The starting design is a 65-residue helical minibinder directed at a TIGR00295 family protein from Candidatus Bathyarchaeota. All structures and binding effects described here come from computation, not measurement.

Target sequence: MNRIPSREEAEKILVEVGCPRIVIEHSKAVANLAVKIAKKIAEKGFKVDIKLVEAGAILHDIGRVRTRSVFHGYYGGEIARKLNFPENLVNIIEKHVGAGIPLEEAVKIGLPAKSFMLETLEEKIVAYADKRIKHNKVIGFEECLNEFRKKLGENHPAIERLKNLHKEIYKILGHDMF

Starting binder sequence: MLEKIKKFVAKIFPDEEDQKLNVKLFLYLLEENGGDFKAAAKQFIRINFWDYYNEEVREEHMKLI

The predicted pose of the binder on its target:
């Protein structure tokens, strides 16, 4: 598919590739929040592709058909390339894990030697919304930080990256969404 | 030590390519934890299985440590 799929098409793709129902329900919740954030950012005068955000959010966990591991972003990007999605959509999917993975961390953990840091506003919105959803419910930012600390350890560099991502979204919106 | 890591990873991840990536991740975590296998293994499981729907799977894998 050489275009950004509609939400309906993206959801159908998840079913067709065999994503578990719980992954699909999570992805729908992330899409609902991501689109809400994208619309508010657009109201502030920023250029944001809302269709790209919605499709990226629906598809962000597609790699879970291949793996349950932290590498599902990478596998998801590879699946998206095989489906012939545009590179901007592929980037949302493969970069969504954590709050970005810098080149030096990617190399250390066996990923390709490139940066998986979030660059576009669409990438940041999807990754941020994903972190603010626990299963299918929105959580507060302090709870979001506590989840990262439990998973990664209290002093992991990704915690500061998550804080910076939150500050960036907060600065644009002028308030916390929840 | 490498064979111990490979056996541990293979108990969790059946796919060969996924095993290779996760062995590299484990080696990184081992270094970050000063060579402490148990500490690295705990962090390895937390990183891979933290999601809400993985809580029971995470606890089962912790028993391998």
């Amino acid at each position: 598919m050489n275009r950004i799929p509609s939400r309906e098409e993206a959801e159908k793709i998840l079913v067709e590739v065999g994503c578990p129902r719980i992954v699909i329900e999570h992805s729908k919740a992330v899409a609902n929040l991501a689109v809400k954030i994208a619309k508010k950012i657009a109201e502030k005068g920023f250029k944001v592709d809302i269709k790209l955000v919605e499709a990226g959010a629906i598809l962000h966990d597609i790699g879970r058909v291949r793996t349950r591991s932290v590498f599902h972003g990478y596998y998801g990007g590879e699946i998206a390339r095989k489906l012939n999605f545009p590179e901007n959509l592929v980037n949302i999917i493969e970069k969504h894990v954590g709050a970005g993975i810098p080149l030096e961390e990617a190399v250390k953990i066996g990923l390709p030697a490139k940066s998986f840091m979030l660059e576009t506003l669409e990438e940041k919105i999807v990754a941020y919304a994903d972190k603010r959803i626990k299963h299918n419910k929105v959580i507060g930012f302090e709870e979001c930080l506590n989840e990262f600390r439990k998973k990664l350890g209290e002093n992991h560099p990704a915690i500061e990256r998550l804080k910076n991502l939150h500050k960036e979204i907060y600065k644009i919106l002028g308030h916390d969404m929840f | 030590m490498l064979e111990k890591i490979k056996k541990f990873v293979a108990k969790i991840f059946p796919d060969e390519e996924d095993q290779k990536l996760n062995v590299k991740l484990f080696l990184y975590l081992l270094e970050e934890n000063g060579g402490d296998f148990k500490a690295a293994a705990k962090q390895f499981i937390r990183i891979n299985f933290w999601d809400y729907y993985n809580e029971e799977v995470r606890e089962e894998h912790m028993k391998l440590i």

The binder's second helix lays L21, L25 and Y28 across a largely hydrophobic target patch made of F71, Y74, Y75 and I109. Nearby, binder D15 and E17 form salt bridges with target R66, and binder D18 hydrogen-bonds to target T67, S69 and Y75. The third helix crosses target R68, V70 and L152, and the loop after it reaches toward target I22, R64, H135 and E147.

Each candidate makes a few swaps in the binder and is compared with the parent sequence, the best design up to that point.

## Candidate 1: E17S and L25Q

E17 pairs with target R66, and L25 rests on target F71 and I109. With both swapped, the design is predicted to bind far more weakly. It has no reliable pose, so its contacts cannot be read. Losing a salt bridge while putting a polar amide on a hydrophobic patch is a plausible cause.

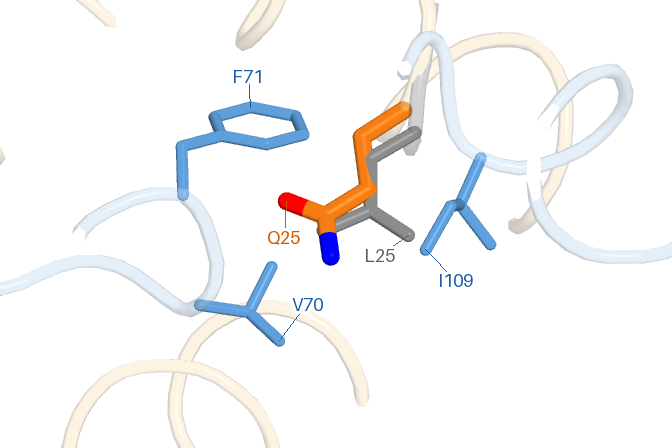
L25Q beside target V70, F71 and I109, with the old side chain in gray, the new one in orange and target residues in blue. The close-ups each come from a single predicted structure, whose polar contacts are dashed; the discussion ignores those that don't recur across predictions.

## Candidate 2: R46F and Y52R

R46 hydrogen-bonds to the backbone of target K150, while Y52 leans on target H135. Computed binding goes down sharply. F46 cannot make that hydrogen bond and only grazes target K150 and K151. R52 lies against target K134 and H135, where a positive charge beside a lysine may be unwelcome.

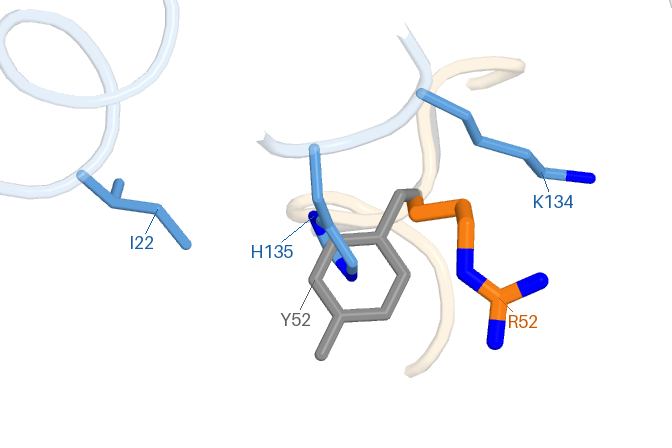
Y52R with target I22, K134 and H135.

## Candidate 3: D18E, Y52R and Y53F

D18 bonds to target T67, S69 and Y75, and Y52 touches target H135. Y53 sits against target I22, V23 and R64, hydrogen-bonding to the arginine. This candidate scores below the parent sequence.

The longer E18 reaches target R66 and keeps the bond to T67, but gives up those to S69 and Y75. R52 again meets target K134, and F53 adds target H26 but has no hydroxyl for R64. The lost hydrogen bonds may outweigh the gains.

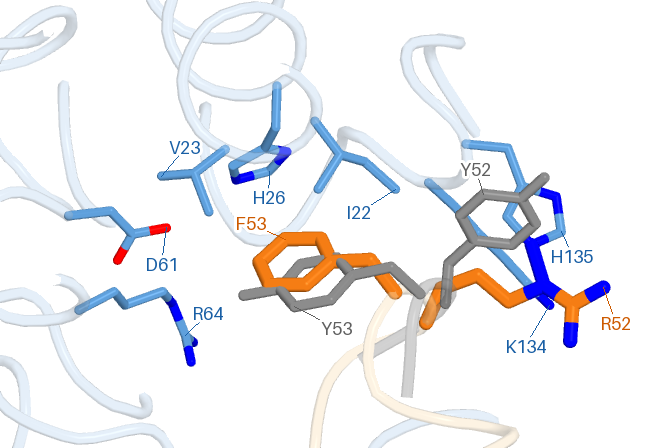
Y53F and Y52R near target I22, V23, H26, R64, K134 and H135.

## Candidate 4: D18H and Y28W

Here the swaps fall on D18, with its bonds to target T67, S69 and Y75, and on Y28, which lies over target K108 and I109. The pair is computed to be strongly unfavorable, and no dependable pose emerges. Histidine may be unable to stand in for a compact carboxylate, though the bulkier tryptophan could also be responsible.

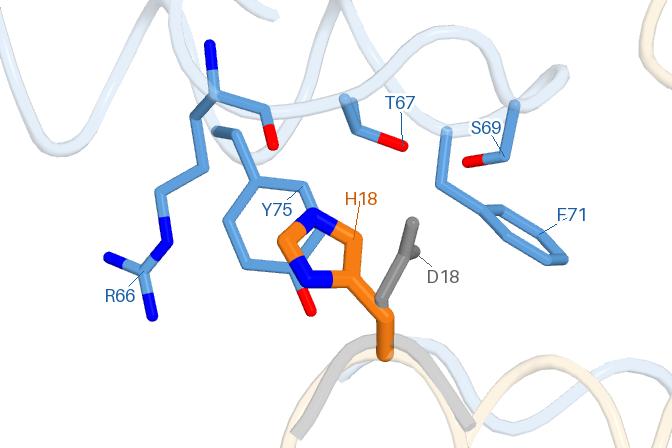
D18H among target R66, T67, S69, F71 and Y75.

## Candidate 5: L25F and Y52F

L25 contacts target F71 and I109, and Y52 contacts target H135. The result is a better predicted binder and becomes the parent sequence.

F25 keeps both of the leucine's partners and adds target V70. F52 leaves target H135 for I22, H26 and R64, while binder Y53 shifts to target R68. One ring probably covers its hydrophobic patch more fully, and the other, without a hydroxyl, may bury more easily. Their separate shares of the gain are unknown.

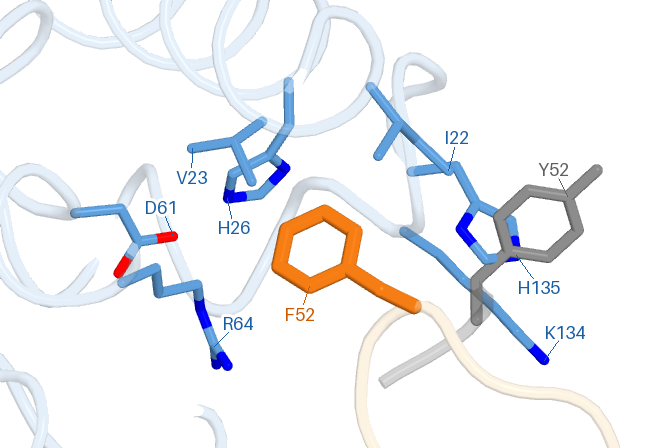
Y52F with target I22, V23, H26, R64 and H135.

## Candidate 6: D15Q, F25Y and F49Q

D15 forms a salt bridge with target R66, F25 covers target V70, F71 and I109, and F49 lies along target R68. Computed binding goes down.

Neither glutamine holds a steady contact, and binder D18 loses target S69 and Y75. Y25 touches the same residues as F25, so the vacated contacts are the more visible explanation, although burying a hydroxyl may also cost something.

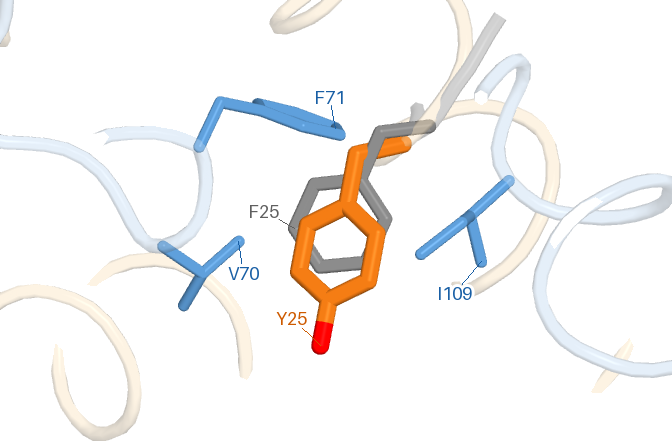
F25Y against target V70, F71 and I109.

## Candidate 7: E17L and F25W

E17 is a charged partner of target R66, and F25 occupies the target patch at V70, F71 and I109. This candidate scores far below the parent sequence.

L17 trades the salt bridge for contact with target Y75. W25 keeps the same neighbors, but binder F52 loses target H26 and binder Y53 no longer lies against target R68. The missing charge may matter, and the larger ring may nudge the binder out of place.

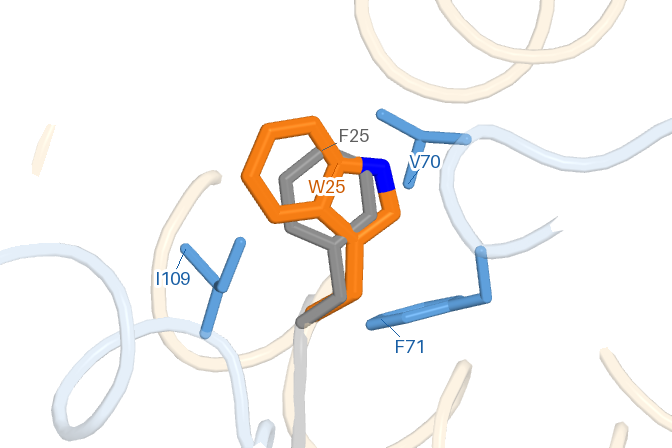
F25W against target V70, F71 and I109.

## Candidate 8: Y53G and V57E

Y53 lies against target R68 and hydrogen-bonds to it, whereas V57, in the fourth helix, has no lasting target contact. Together the swaps are computed to be favorable, and both pass into the parent sequence.

G53 hardly touches target R68, but E57 now forms a salt bridge with it. A carboxylate may suit this arginine better than the tyrosine does, and glycine may leave room for the pairing.

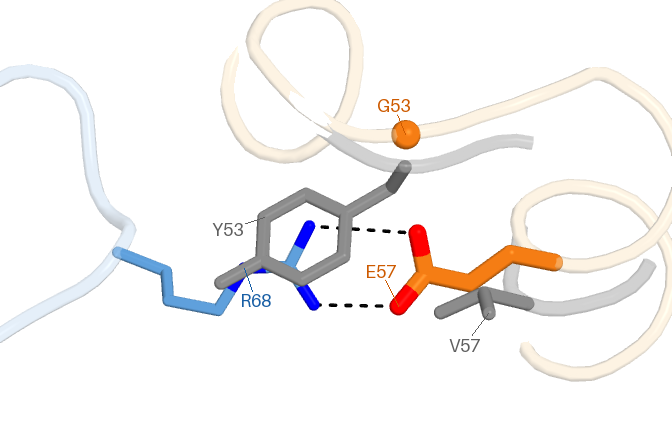
Y53G and V57E around target R68.

## Candidate 9: F13N, W50Y and F52Q

F13 touches target S69. W50 hydrogen-bonds to target E147 and lies along K150 and K151, and F52 nestles among target I22, V23, H26 and R64. The candidate is a much poorer predicted binder.

N13 moves to target R68, Y50 loses target K150, and Q52 only brushes target I22 and H135. Binder D15 and D18 also lose polar contacts. Shrinking three aromatic side chains at once probably leaves too little surface buried.

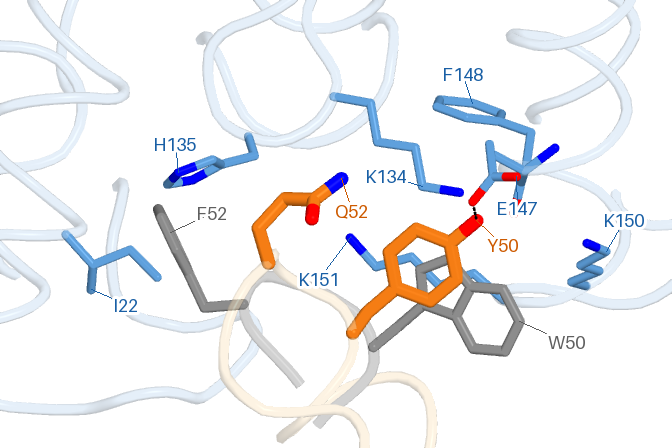
F52Q and W50Y near target I22, H135, E147, K150 and K151.

## Candidate 10: Q43I and F52H

Q43 by now only skims target L152, while F52 contacts target I22, V23, H26 and R64. Predicted binding becomes much weaker.

I43 finds no steady partner. H52 gains a hydrogen bond to target D61 but loses I22 and V23, and binder D51 loses its salt bridge to target K151. The new bond seems a poor exchange for hydrophobic contact.

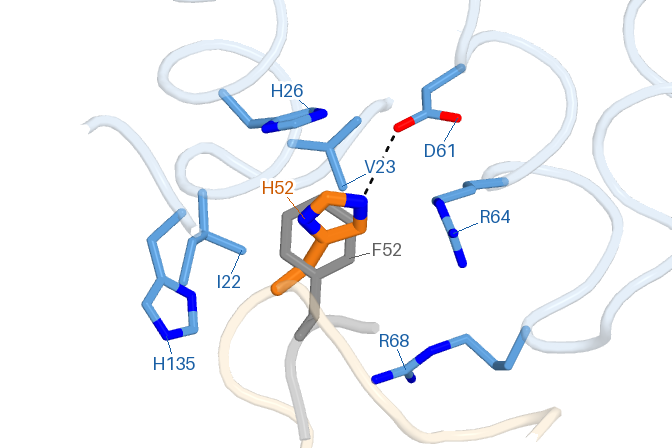
F52H with target I22, V23, H26, D61 and R64.

## Candidate 11: I12L, I47E and H61K

I47 rests on target V70, K151 and L152, while I12 and H61 make no stable contact with the target. This combination is predicted to bind more tightly and becomes the parent sequence.

The contacts do not explain the gain. L12 still has no steady partner, E47 retains only target L152, and binder K61 sits near the like charge of target R68.

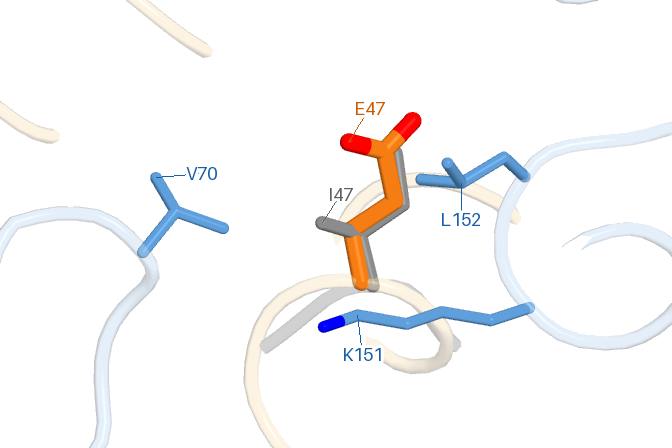
I47E beside target V70, K151 and L152.

## Candidate 12: F13T and D15E

F13 lies on target S69, and D15 pairs with target R66. These swaps are computed to be highly unfavorable.

T13 loses contact, and E15 merely grazes target R68. Binder E16 picks up target T67 and R68, while binder D18 loses hydrogen bonds to target T67, S69 and Y75. The loop appears to rearrange, so preserving a charge need not preserve its salt bridge.

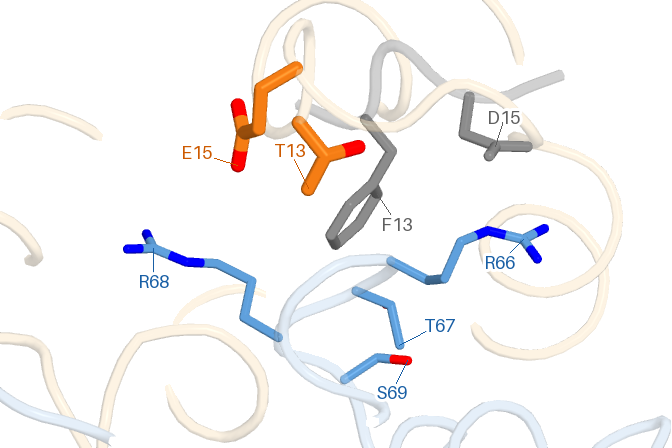
F13T and D15E near target R66, T67, R68 and S69.

## Candidate 13: E17L, E47D and G53Y

E17 bridges to target R66, E47 rests on target L152, and G53 is just within reach of target R68. Computed binding drops steeply.

L17 has no steady contact, and the shorter D47 barely reaches target V70, K151 and L152. Y53 hydrogen-bonds to target R68, but binder D18 loses target S69 and Y75. Both candidates carrying E17L fare badly, which suggests that the salt bridge matters without isolating it.

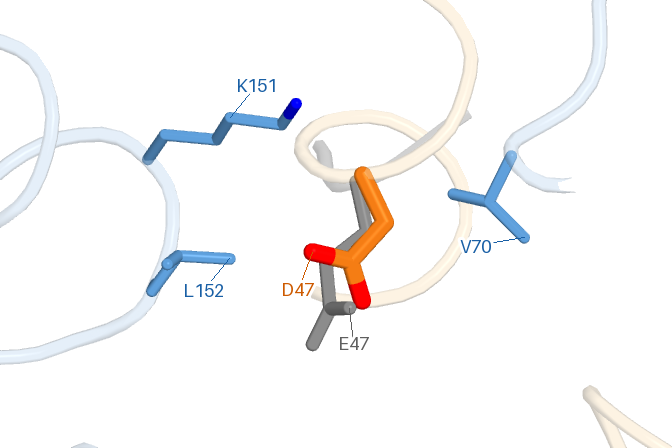
E47D beside target V70, K151 and L152.

## Candidate 14: D18F and W50D

D18 hydrogen-bonds to target T67, S69 and Y75, and W50 spans target E147, K150 and K151. The design falls far below the parent sequence in computed binding.

F18 touches target R66, T67 and Y75 without bonding to them, and binder D15 loses its salt bridge. D50 pairs with target K151 but abandons E147 and K150. One new ion pair probably cannot replace both a hydrogen-bond network and a broad aromatic contact.

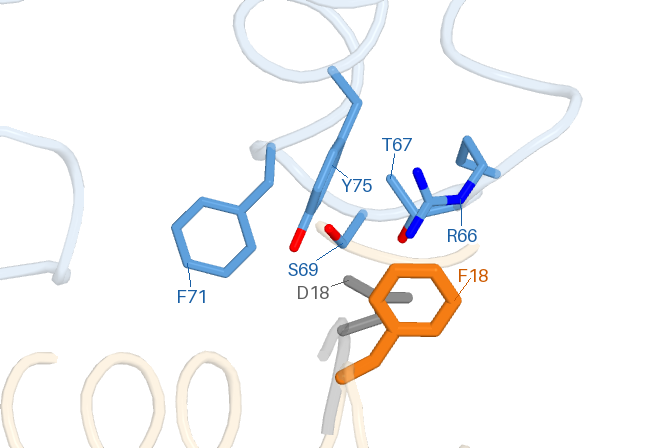
D18F among target R66, T67, S69, F71 and Y75.

## Candidate 15: K24Y and F49W

K24 lies against target G110, and F49 against target R68. With both enlarged, the design is predicted to bind much more weakly and cannot be placed with confidence. Crowding at either site is possible, but there are no reliable contacts to confirm it.

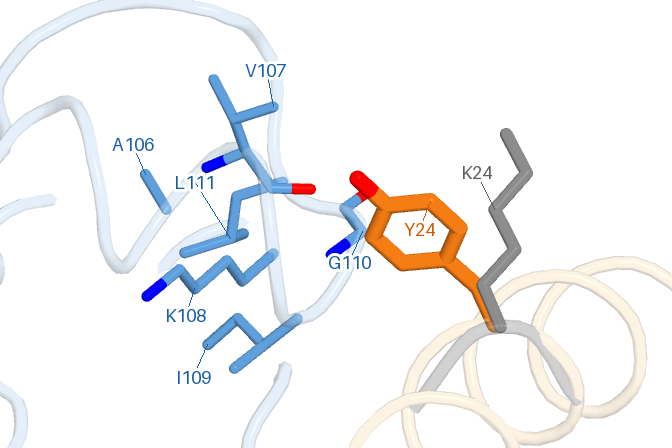
K24Y laid onto the parent sequence's pose, near target K108, I109 and G110.

## Candidate 16: E32K and E47Q

E32 has no steady target contact, and E47 touches target L152. Computed binding is essentially unchanged, so the parent sequence stays. K32 remains without a partner, and Q47 keeps target L152. This suggests that the negative charge at position 47 is dispensable.

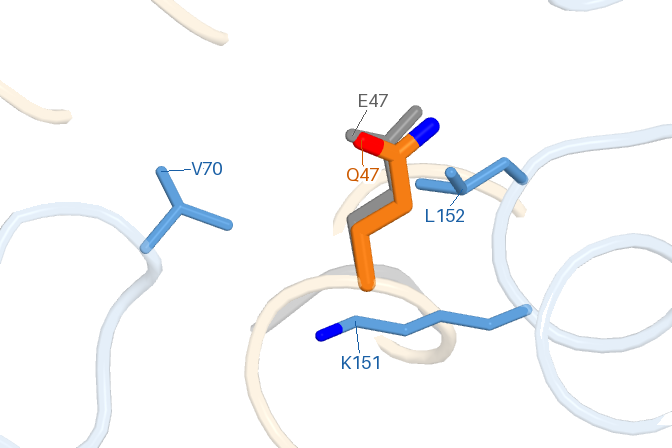
E47Q beside target V70, K151 and L152.

## Candidate 17: E17I and F52E

E17 pairs with target R66, and F52 sits among target I22, V23, H26 and R64. The outcome is a far poorer predicted binder.

I17 makes no lasting contact, and binder D15 also lets go of target R66. E52 forms salt bridges with target R64 and R68 but leaves I22, V23 and H26. The new charge pairs apparently cannot make up for what is lost at the two sites.

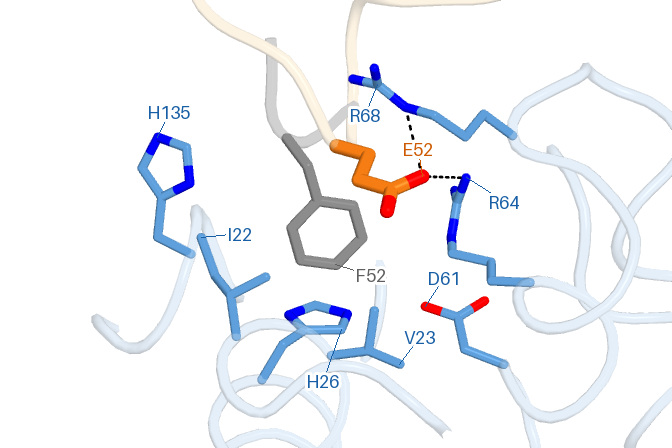
F52E with target I22, V23, H26, R64 and R68.

## Candidate 18: L21V and D51P

L21 fits against target F71, Y74 and Y75, and D51 bridges to target R64 and K151. This candidate scores well below the parent sequence, by a large margin, and yields no trustworthy pose. Valine may be too short for the aromatic cluster, while proline removes a charge and restricts the loop's backbone.

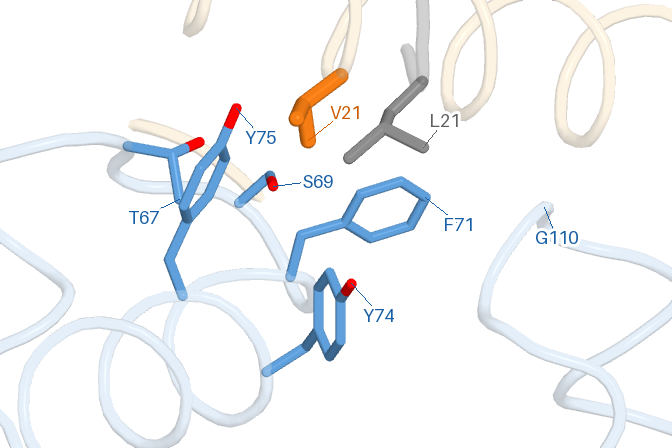
L21V near target F71, Y74 and Y75.

## What the predictions favor

The best design is candidate 11, which carries I12L, L25F, I47E, Y52F, Y53G, V57E and H61K. It is predicted to bind far more tightly than the starting design, with a confidently modelled interface.

Final binder sequence: MLEKIKKFVAKLFPDEEDQKLNVKFFLYLLEENGGDFKAAAKQFIRENFWDFGNEEEREEKMKLI

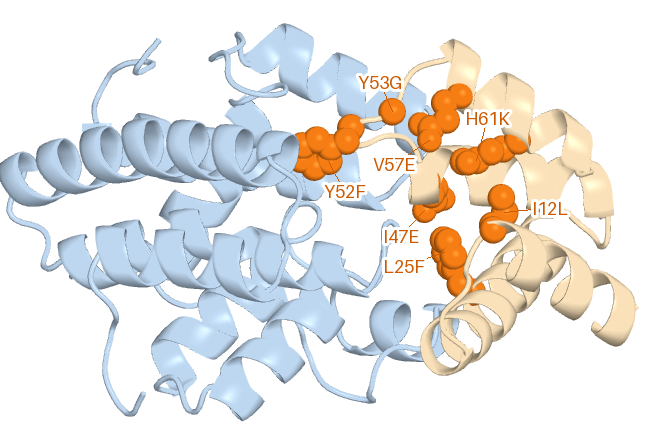
The final complex, with the target in pale blue, the binder in pale orange and side chains that differ from the start as orange spheres.

Because the swaps come in groups, preferences at single positions are inferences. The predictions favor hydrophobic cover of two target regions. Binder L21, F25 and Y28 spread over target V70, F71, Y74, Y75 and I109, and binder F52 sits at target I22, V23 and H26. Phenylalanine is the best supported choice at both 25 and 52. Between these regions, binder W50 gives target E147, K150 and K151 a broad ring and a hydrogen-bond donor, while binder F13 and F49 rest on target S69 and R68.

The target's arginines call for well-placed acids: binder D15 and E17 for R66, D51 for R64, and E57 for R68, with glycine at 53. Binder position 18 favors a short aspartate that can bond to target T67, S69 and Y75. Position 47 appears to accept glutamate or glutamine.

The predictions argue against polar or charged residues at 52, tyrosine or tryptophan in place of F25, removal of the acids facing target R66, and swaps that disturb binder D18. A new salt bridge or hydrogen bond is not expected to help much if it costs a well-fitted aromatic contact at 50 or 52.